The target was dual specificity tyrosine-phosphorylation-regulated kinase 2-like from Petromyzontidae, possibly a single domain of it.

Target sequence: MAKELQGRASDERYGVIRVLDTFQFRGHNCLVVELLKRSLKDVVRKGSAGRIYPRRLREYTGAILDFLLYAKGRGVVHADIKPDNILLTADGKVRVNDFGCSFYLKYKTQTVGGTLPYMAPELLLGYRVTCAVDMWALGCTVAELATGKVLFNSQTYKDHLHRCIEMGSETPDDA

Starting nanobody, numbered sequentially: DVQLVESGGGLVQPGGSLRLSCAASESLDYYYRMAWYRQGPGEQRELVAVIINSRITDYADSVKGRFTISRDNAKNMVYLLMSNLRPEDTAVYYCNRNRDAPWGQGTQVTVSS

Structure prediction before any mutation:
Amino acid sequence: MAKELQGRASDERYGVIRVLDTFQFRGHNCLVVELLKRSLKDVVRKGSAGRIYPRRLREYTGAILDFLLYAKGRGVVHADIKPDNILLTADGKVRVNDFGCSFYLKYKTQTVGGTLPYMAPELLLGYRVTCAVDMWALGCTVAELATGKVLFNSQTYKDHLHRCIEMGSETPDDA
Amino acid sequence: DVQLVESGGGLVQPGGSLRLSCAASESLDYYYRMAWYRQGPGEQRELVAVIINSRITDYADSVKGRFTISRDNAKNMVYLLMSNLRPEDTAVYYCNRNRDAPWGQGTQVTVSS
């Protein structure tokens, strides 16, 4: 997934993790990837401020949006956008990681699914997955980076749906 | 539009078991939520079991501990394993992503001595 996205446009402009090489070692397929320092989750958890201030947050949000626009143009849904999957290079550039949940809208693939606190409510209501789920997850991510707190710290899908409904007020009851 | 075909129903004695299957015409990767519903004679269709992706399950109280929902997205299949069946489980069983989507024909389960 990430290498396919990389092969059609400059990966640095769109924040896709760069695959530098591939090889086999002792029967395992191995990837050589660019060195990444830490996730944005780590920046918030381990930083003295406990959050990301507005100027830097706008920069990171813009970079993630560039990735999502590029992925949408390729018909790709990432499906697991969250602070843990947004990494920084040594020079502070954003890279979107962990395509393990990702899929093409046009092809059948098996997915693992996302991470509950970042799931869009339409997923829990049984509507078809679209690229819009990544925008919902980005909103949850930005809110968490801005405040240092998980926006919807949900433990069950029912709890999550109820919290999302209370925010949106217009979502029908599930059945 | 995804088409869903239910199968595996039949006549079974109380205490018995059945495994229902639901075959989808397109990839289930598009649908995090899949569910089983049932409709008994003269009753409204009720939710029986829900699976979110492959990990989160929930059940109607009347079937907890007796029914197990699962899915295999690689095969485009959803399953309902029913055990310790009771006469009140008699119904037409439907697989669907939610109540708004088109229904299949369902599969009849009859539990009778």

All structures and binding effects were computed rather than measured, and could be mistaken.

## Mutant 1: position 50

With p.Val50Tyr in CDR2, predicted binding was essentially unchanged. Valine had rested against target Tyr157, whereas tyrosine only grazed target Lys158, and binder Asp58 also lost its contact with Tyr157. The larger ring brought no evident benefit, and the starting nanobody remained the working design.

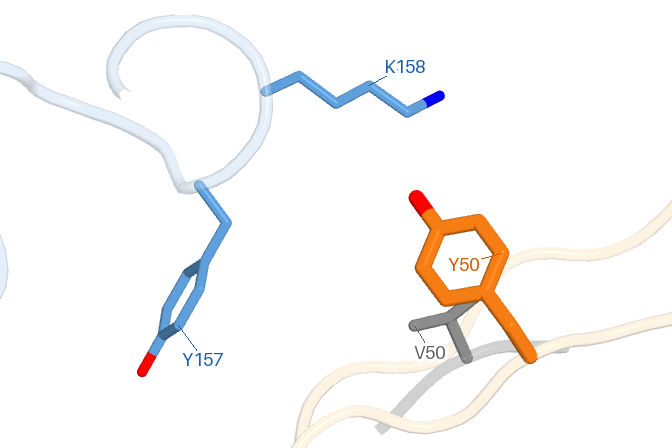
The p.Val50Tyr change beside target Tyr157 and Lys158, with the old side chain gray, the new one orange and target residues blue. Each close-up shows one of several predicted models, with close polar atoms joined by dashes; only those that persist from model to model count as bonds in the text.

## Mutant 2: positions 29, 55, 58 and 99

Combining p.Asp29Ile (CDR1), p.Arg55Gly and p.Asp58Glu (CDR2), and p.Arg99Pro (CDR3) greatly reduced predicted binding. The mutant could not be placed reliably on the target. Asp29 had hydrogen-bonded to the backbone of target Thr109 and Gln110, which an isoleucine side chain cannot do, and Asp58 had formed a salt bridge with target Lys158. Neither arginine had a steady contact, but glycine and proline can alter loop shape. No single change could be blamed.

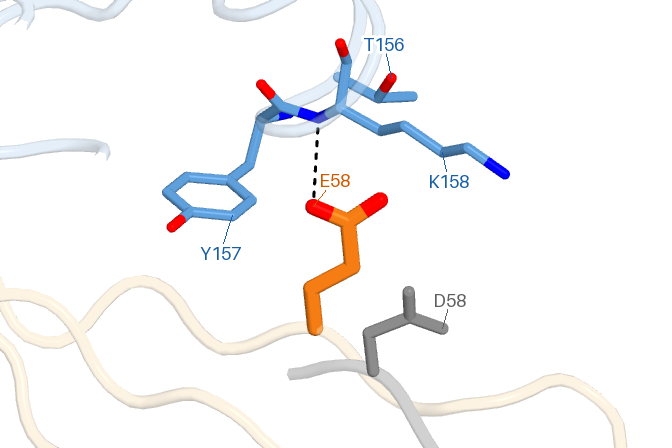
The p.Asp58Glu change with target Thr156, Tyr157 and Lys158.

## Mutant 3: position 32

The CDR1 change p.Tyr32Lys was disfavored by the calculation. Tyrosine had lain against target Leu123 and Val129, while the lysine mutant had no dependable binding mode. A charge was probably unwelcome on this hydrophobic patch.

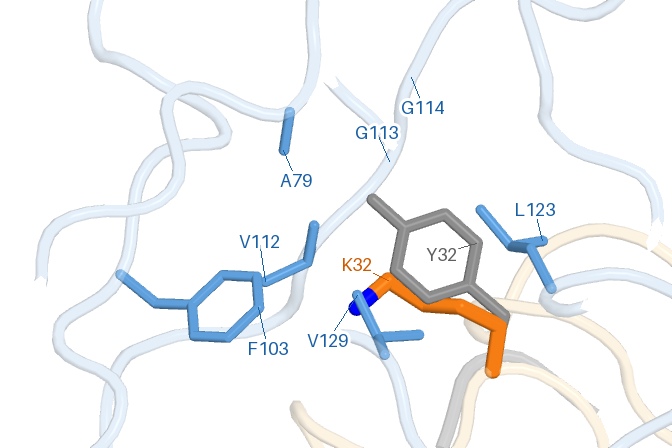
The p.Tyr32Lys change amid target residues including Val112, Leu123 and Val129.

## Mutant 4: position 98

The mutant carrying p.Asn98Asp in CDR3 was expected to be a much weaker binder. Asn98 had hydrogen-bonded to the backbone of target Leu125, and with aspartate the model found no clear docking position. Aspartate is similar in shape but lacks the amide donor, so it may have left a negative charge facing a backbone carbonyl.

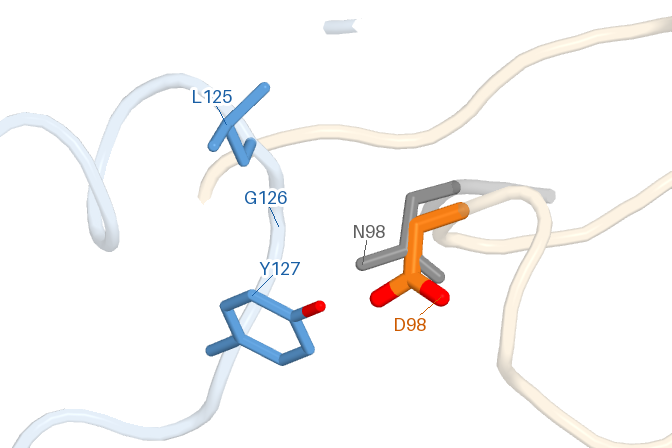
The p.Asn98Asp change near target Leu125, Gly126 and Tyr127.

## Mutant 5: positions 30, 32, 33 and 99

Together, p.Tyr30Asn, p.Tyr32Lys and p.Arg33Lys in CDR1 and p.Arg99Tyr in CDR3 were strongly disfavored by the calculation. No trustworthy complex emerged. Tyr30 had contacted target Phe103, Leu105 and Arg128 and hydrogen-bonded to the backbone of Leu105 and Val129, while Arg33 had lain along target Leu124 to Gly126. The lysine at 32 was already unfavorable alone, and shrinking its neighbors may have compounded that.

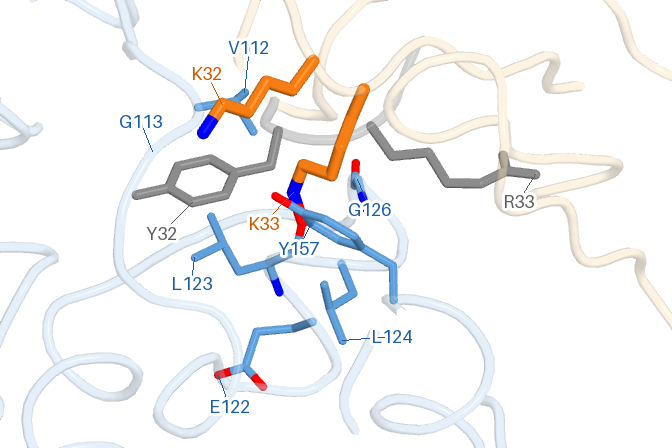
The p.Arg33Lys and p.Tyr32Lys changes with target residues including Leu123, Leu124 and Gly126.

## Mutant 6: positions 29, 31, 58 and 97

For p.Asp29Leu and p.Tyr31Phe (CDR1) with p.Asp58Tyr (CDR2) and p.Arg97Lys (CDR3), predicted binding fell sharply. The mutant's placement was uncertain. The changes removed or altered the groups linking Asp29 to the target's Thr109 and Gln110 backbone, Tyr31 to Arg128, Asp58 to Lys158, and Arg97 to the Gly126 backbone. Their separate costs were unknown.

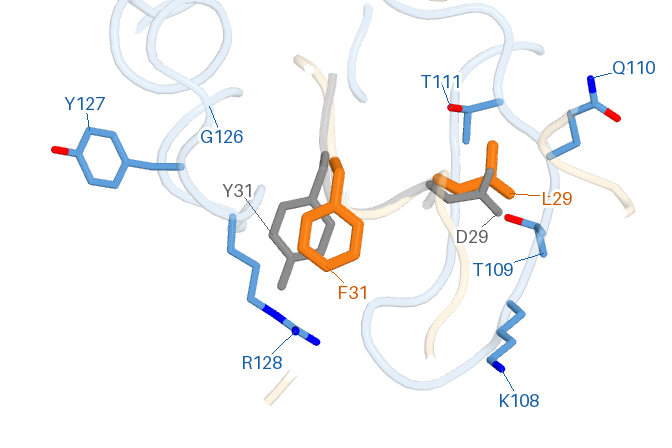
The p.Asp29Leu and p.Tyr31Phe changes, overlaid on the earlier design's pose, near target Thr109, Gln110 and Arg128.

## Mutant 7: position 50

Introducing p.Val50Phe in CDR2 reduced predicted binding. Valine's contact with target Tyr157 disappeared, and phenylalanine found no lasting partner. Size alone was an unlikely cause, since tyrosine had been tolerated, and the contacts did not explain the difference between the rings.

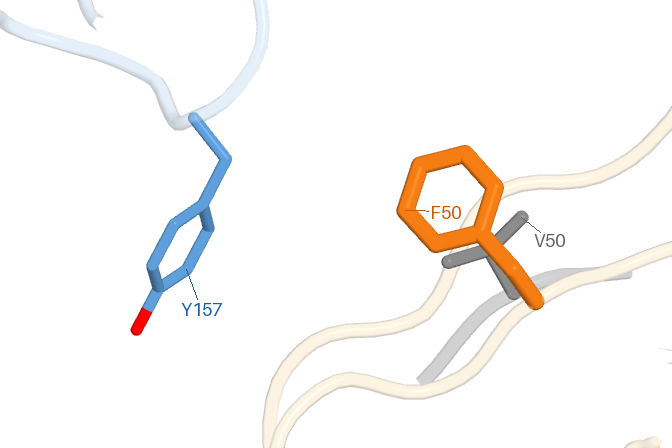
The p.Val50Phe change beside target Tyr157.

## Mutant 8: positions 27, 30, 33 and 53

The set p.Ser27Trp, p.Tyr30Arg and p.Arg33Tyr (CDR1) plus p.Asn53Ser (CDR2) was expected to give a far weaker binder. It yielded no credible binding geometry. Ser27 had touched target Lys108, and Asn53 target Gly113. Arginine at 30 would put a positive charge near target Arg128, and tyrosine at 33 a rigid ring against Leu124 to Gly126, but neither effect was isolated.

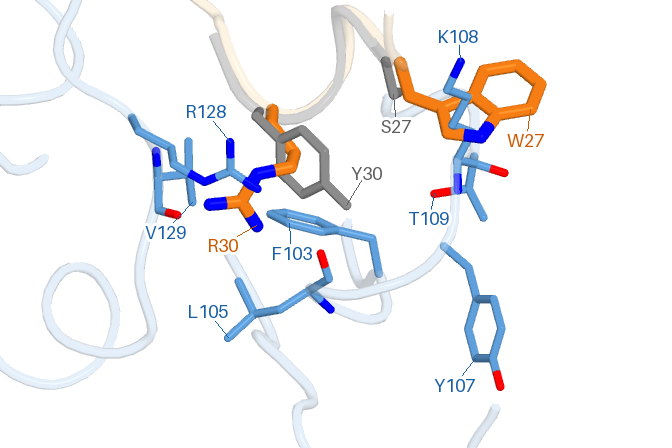
The p.Tyr30Arg and p.Ser27Trp changes, overlaid on the earlier design's pose, near target Leu105, Lys108 and Arg128.

## Mutant 9: positions 29, 52, 54 and 101

When p.Asp29Tyr (CDR1), p.Ile52Leu and p.Ser54Asp (CDR2), and p.Ala101Gly (CDR3) were combined, predicted binding was greatly reduced. The model could not settle on an interface. Besides replacing Asp29 and its backbone hydrogen bonds, the set reshaped Ile52, which had sat against target Leu124 and Tyr157. Ser54 and Ala101 had no consistent contacts. The cause remained unresolved.

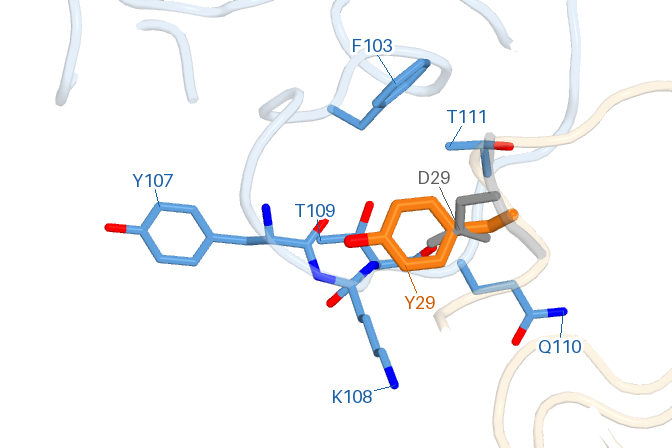
The p.Asp29Tyr change, overlaid on the earlier design's pose, near target Lys108 to Thr111.

## Mutant 10: position 56

The CDR2 change p.Ile56Val was strongly disfavored by the calculation. Isoleucine had leaned on target Tyr157, and the valine mutant could not be docked with any certainty. The shorter side chain may have reached the ring poorly, although that hardly explained so large an effect.

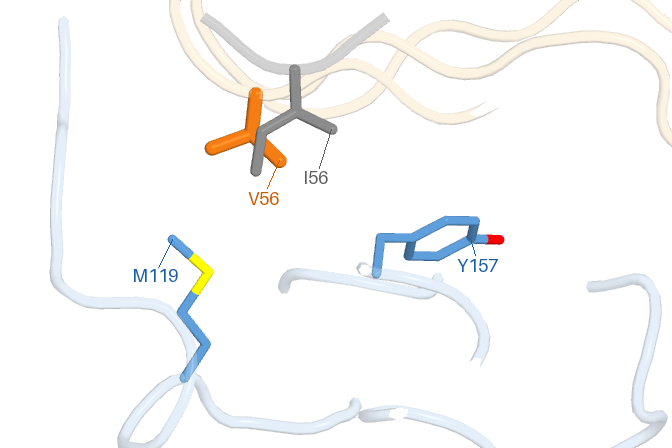
The p.Ile56Val change near target Met119 and Tyr157.

## Mutant 11: position 29

On its own, p.Asp29Tyr in CDR1 improved predicted binding. Tyrosine gave up aspartate's hydrogen bonds to the backbone of target Thr109 and Gln110, but lay along the loop from Thr109 to Val112. Binder Tyr32 also gained contact with target Met119. Broader coverage apparently outweighed the lost bonds, suggesting that this change alone had not caused mutant 9's result. This became the working design.

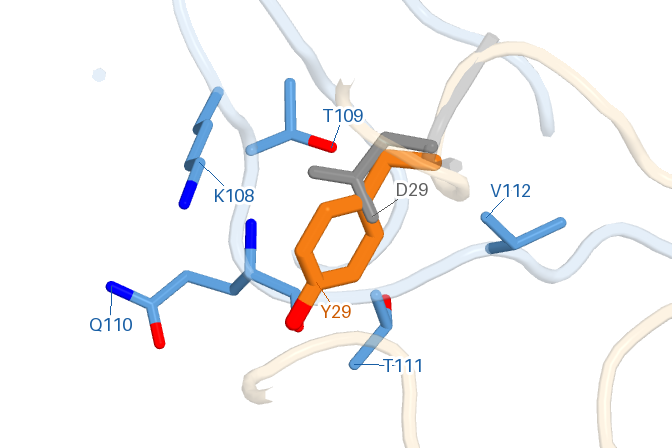
The p.Asp29Tyr change along target Lys108 to Val112.

## Mutant 12: position 33

With p.Arg33Ser in CDR1, the nanobody was expected to be a much weaker binder. In the working design, arginine ran along target Leu124, Leu125 and Gly126 and hydrogen-bonded to the backbone of target Asp174. The serine mutant lacked a reliable pose, probably because its short side chain could not cover that surface.

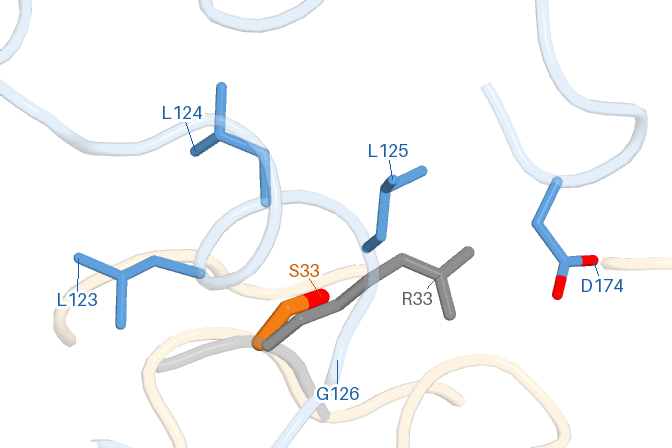
The p.Arg33Ser change, overlaid on the earlier design's pose, near target Leu123 to Gly126 and Asp174.

## Mutant 13: positions 32, 55, 57 and 58

The combination of p.Tyr32Met in CDR1 with p.Arg55Glu, p.Thr57Val and p.Asp58Glu in CDR2 was favored by the calculation. Met32 lost tyrosine's contacts with target Gly113 and Val129, kept Met119 and Leu123, and added Val112 and Tyr157. Its flexible, nonpolar chain plausibly suited this patch. Glu55 reached target Tyr157 where arginine had no steady partner, while position 57 remained out of contact. Glu58 only brushed target Lys158, losing the salt bridge and the Tyr157 contact.

Elsewhere, binder Tyr29 gained target Lys108, and Tyr30 gained Val129 packing and a hydrogen bond to the Lys106 backbone. Ser27 slipped from Lys108, and Ile56 from Tyr157. No change could be credited individually, and all four entered the working design.

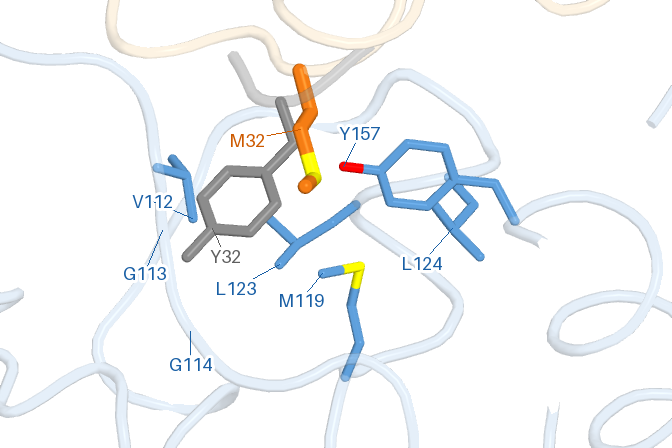
The p.Tyr32Met change among target residues including Val112, Met119, Leu123 and Tyr157.

## Mutant 14: positions 27, 30, 31 and 99

Adding p.Ser27Gly, p.Tyr30Trp and p.Tyr31Phe in CDR1 and p.Arg99Gly in CDR3 sharply reduced predicted binding. The bound arrangement was unresolved. Tyr30 had fitted among target Leu105, Lys108, Arg128 and Val129, and Tyr31 against Tyr127 and Arg128, while Ser27 and Arg99 made little or no contact. Tryptophan may have been too bulky, or the glycines may have loosened the loops.

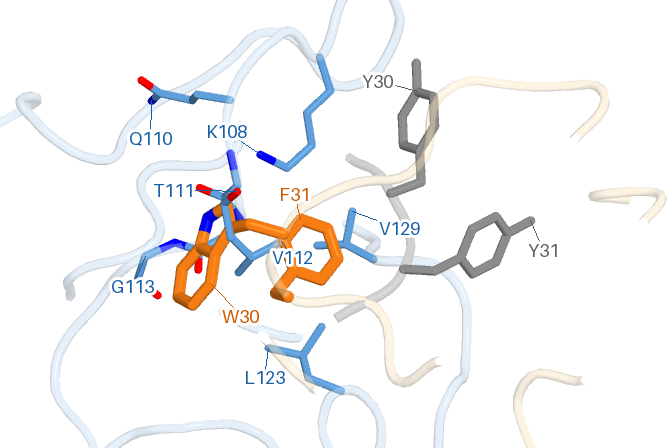
The p.Tyr30Trp and p.Tyr31Phe changes, overlaid on the earlier design's pose, with target residues including Lys108, Val112 and Val129.

## Mutant 15: position 29

The calculation strongly disfavored p.Tyr29Arg in CDR1. Arginine retained contact with target Lys108 to Gln110 and added a hydrogen bond to the Lys108 backbone, but lost Thr111. Binder Tyr30 lost its Lys106 bond and Val129 packing, and Met32 left target Tyr157. A flexible, positive side chain beside Lys108 may have seated CDR1 less well than the ring.

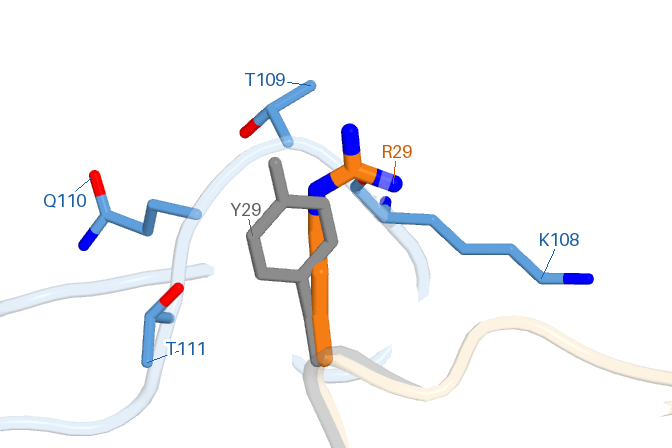
The p.Tyr29Arg change along target Lys108 to Thr111.

## Mutant 16: position 54

The mutant with p.Ser54Asp in CDR2 was expected to be a stronger binder. Neither serine nor aspartate touched the target consistently, so contacts did not explain the gain, though loop shape or longer-range electrostatics might. Asp54 joined the working design. With both this change and p.Asp29Tyr favored singly, suspicion for mutant 9 shifted toward p.Ile52Leu, p.Ala101Gly or the combination.

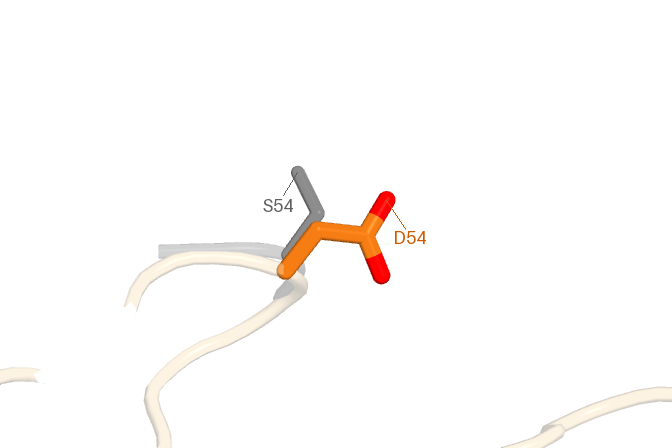
The p.Ser54Asp change, with no target residue close enough to draw.

## Mutant 17: position 53

After p.Asn53Ser in CDR2, predicted binding was much reduced. Asparagine had rested on target Thr111 and hydrogen-bonded to the Val112 backbone, whereas serine merely skimmed Thr111. It was probably too short to make that bond.

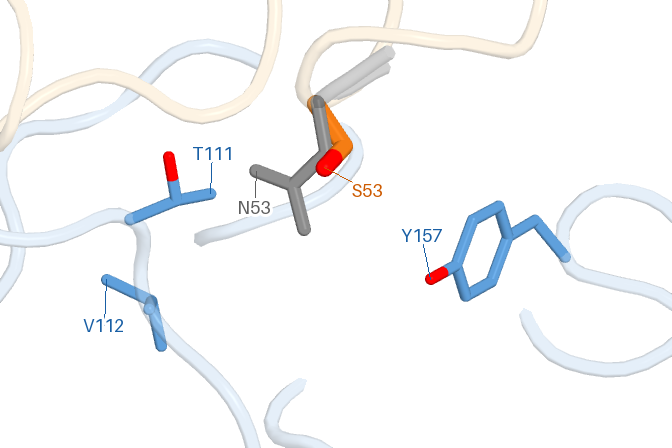
The p.Asn53Ser change near target Thr111, Val112 and Tyr157.

## Mutant 18: position 30

The CDR1 change p.Tyr30Val was expected to produce a far weaker binder. Valine kept only target Lys108, losing Leu105, Arg128, Val129 and the backbone hydrogen bonds. Binder Tyr29 lost Lys108, Tyr31 lost Tyr127, and Asn53 lost its Val112 bond. New hydrogen bonds from Asn53 and Glu55 to target Tyr157 did not compensate, suggesting that Tyr30 helped position the wider interface.

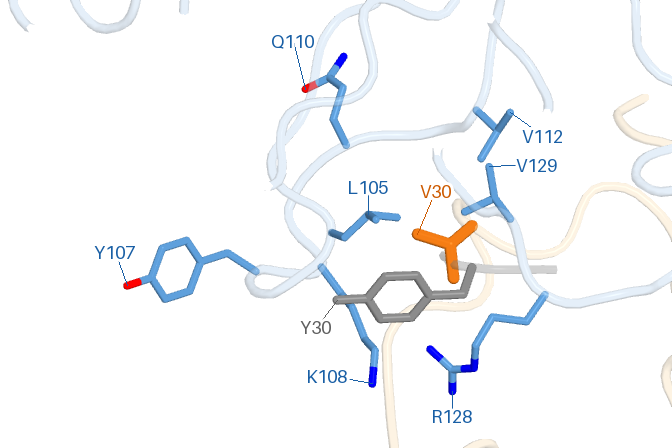
The p.Tyr30Val change with target residues including Leu105, Lys108, Arg128 and Val129.

## The resulting design

Mutant 16 was the best overall, with a confidently modelled interface and predicted binding greatly improved over the start. It carried p.Asp29Tyr, p.Tyr32Met, p.Ser54Asp, p.Arg55Glu, p.Thr57Val and p.Asp58Glu.

Final sequence: DVQLVESGGGLVQPGGSLRLSCAASESLYYYMRMAWYRQGPGEQRELVAVIINDEIVEYADSVKGRFTISRDNAKNMVYLLMSNLRPEDTAVYYCNRNRDAPWGQGTQVTVSS

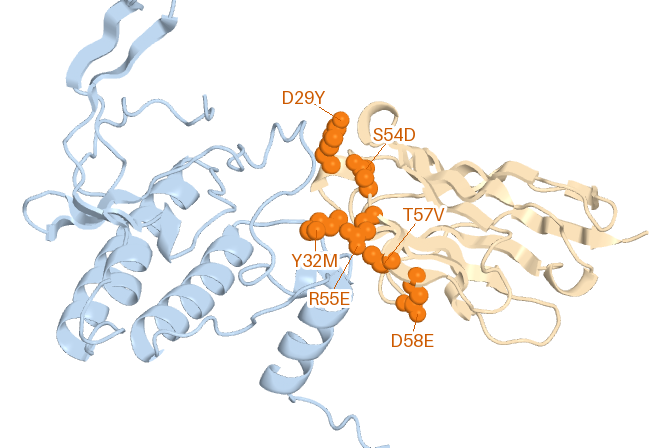
The whole final complex, with the target pale blue, the binder pale orange and side chains differing from the start as orange spheres.

## What the predictions favored

The predictions favored an interface led by CDR1: an aromatic ring at binder position 29 along target Lys108 to Thr111, tyrosine at 30 among Leu105, Arg128 and Val129, and a long arginine at 33 across Leu124 to Gly126. Position 32 suited an uncharged, largely hydrophobic side chain against target Met119 and Leu123, though methionine was never tested alone. Asparagines at 53 and 98 supplied hydrogen bonds to the backbone of target Val112 and Leu125. Aspartate at 54 was favored without direct contact.

Other supporting contacts, none tested singly, joined binder Glu26 to target Arg128 through a salt bridge, Tyr31 to Tyr127 and Arg128, Ile52 to Leu124 and Tyr157, Glu55 to Tyr157, Arg97 to Gly126, and Asp100 to Tyr127.

The calculations argued against arginine at 29, lysine at 32, aspartate at 98, phenylalanine at 50, and smaller side chains at 30, 33, 53 or, in the starting design, 56. Extra hydrogen bonds did not make up for lost CDR1 packing.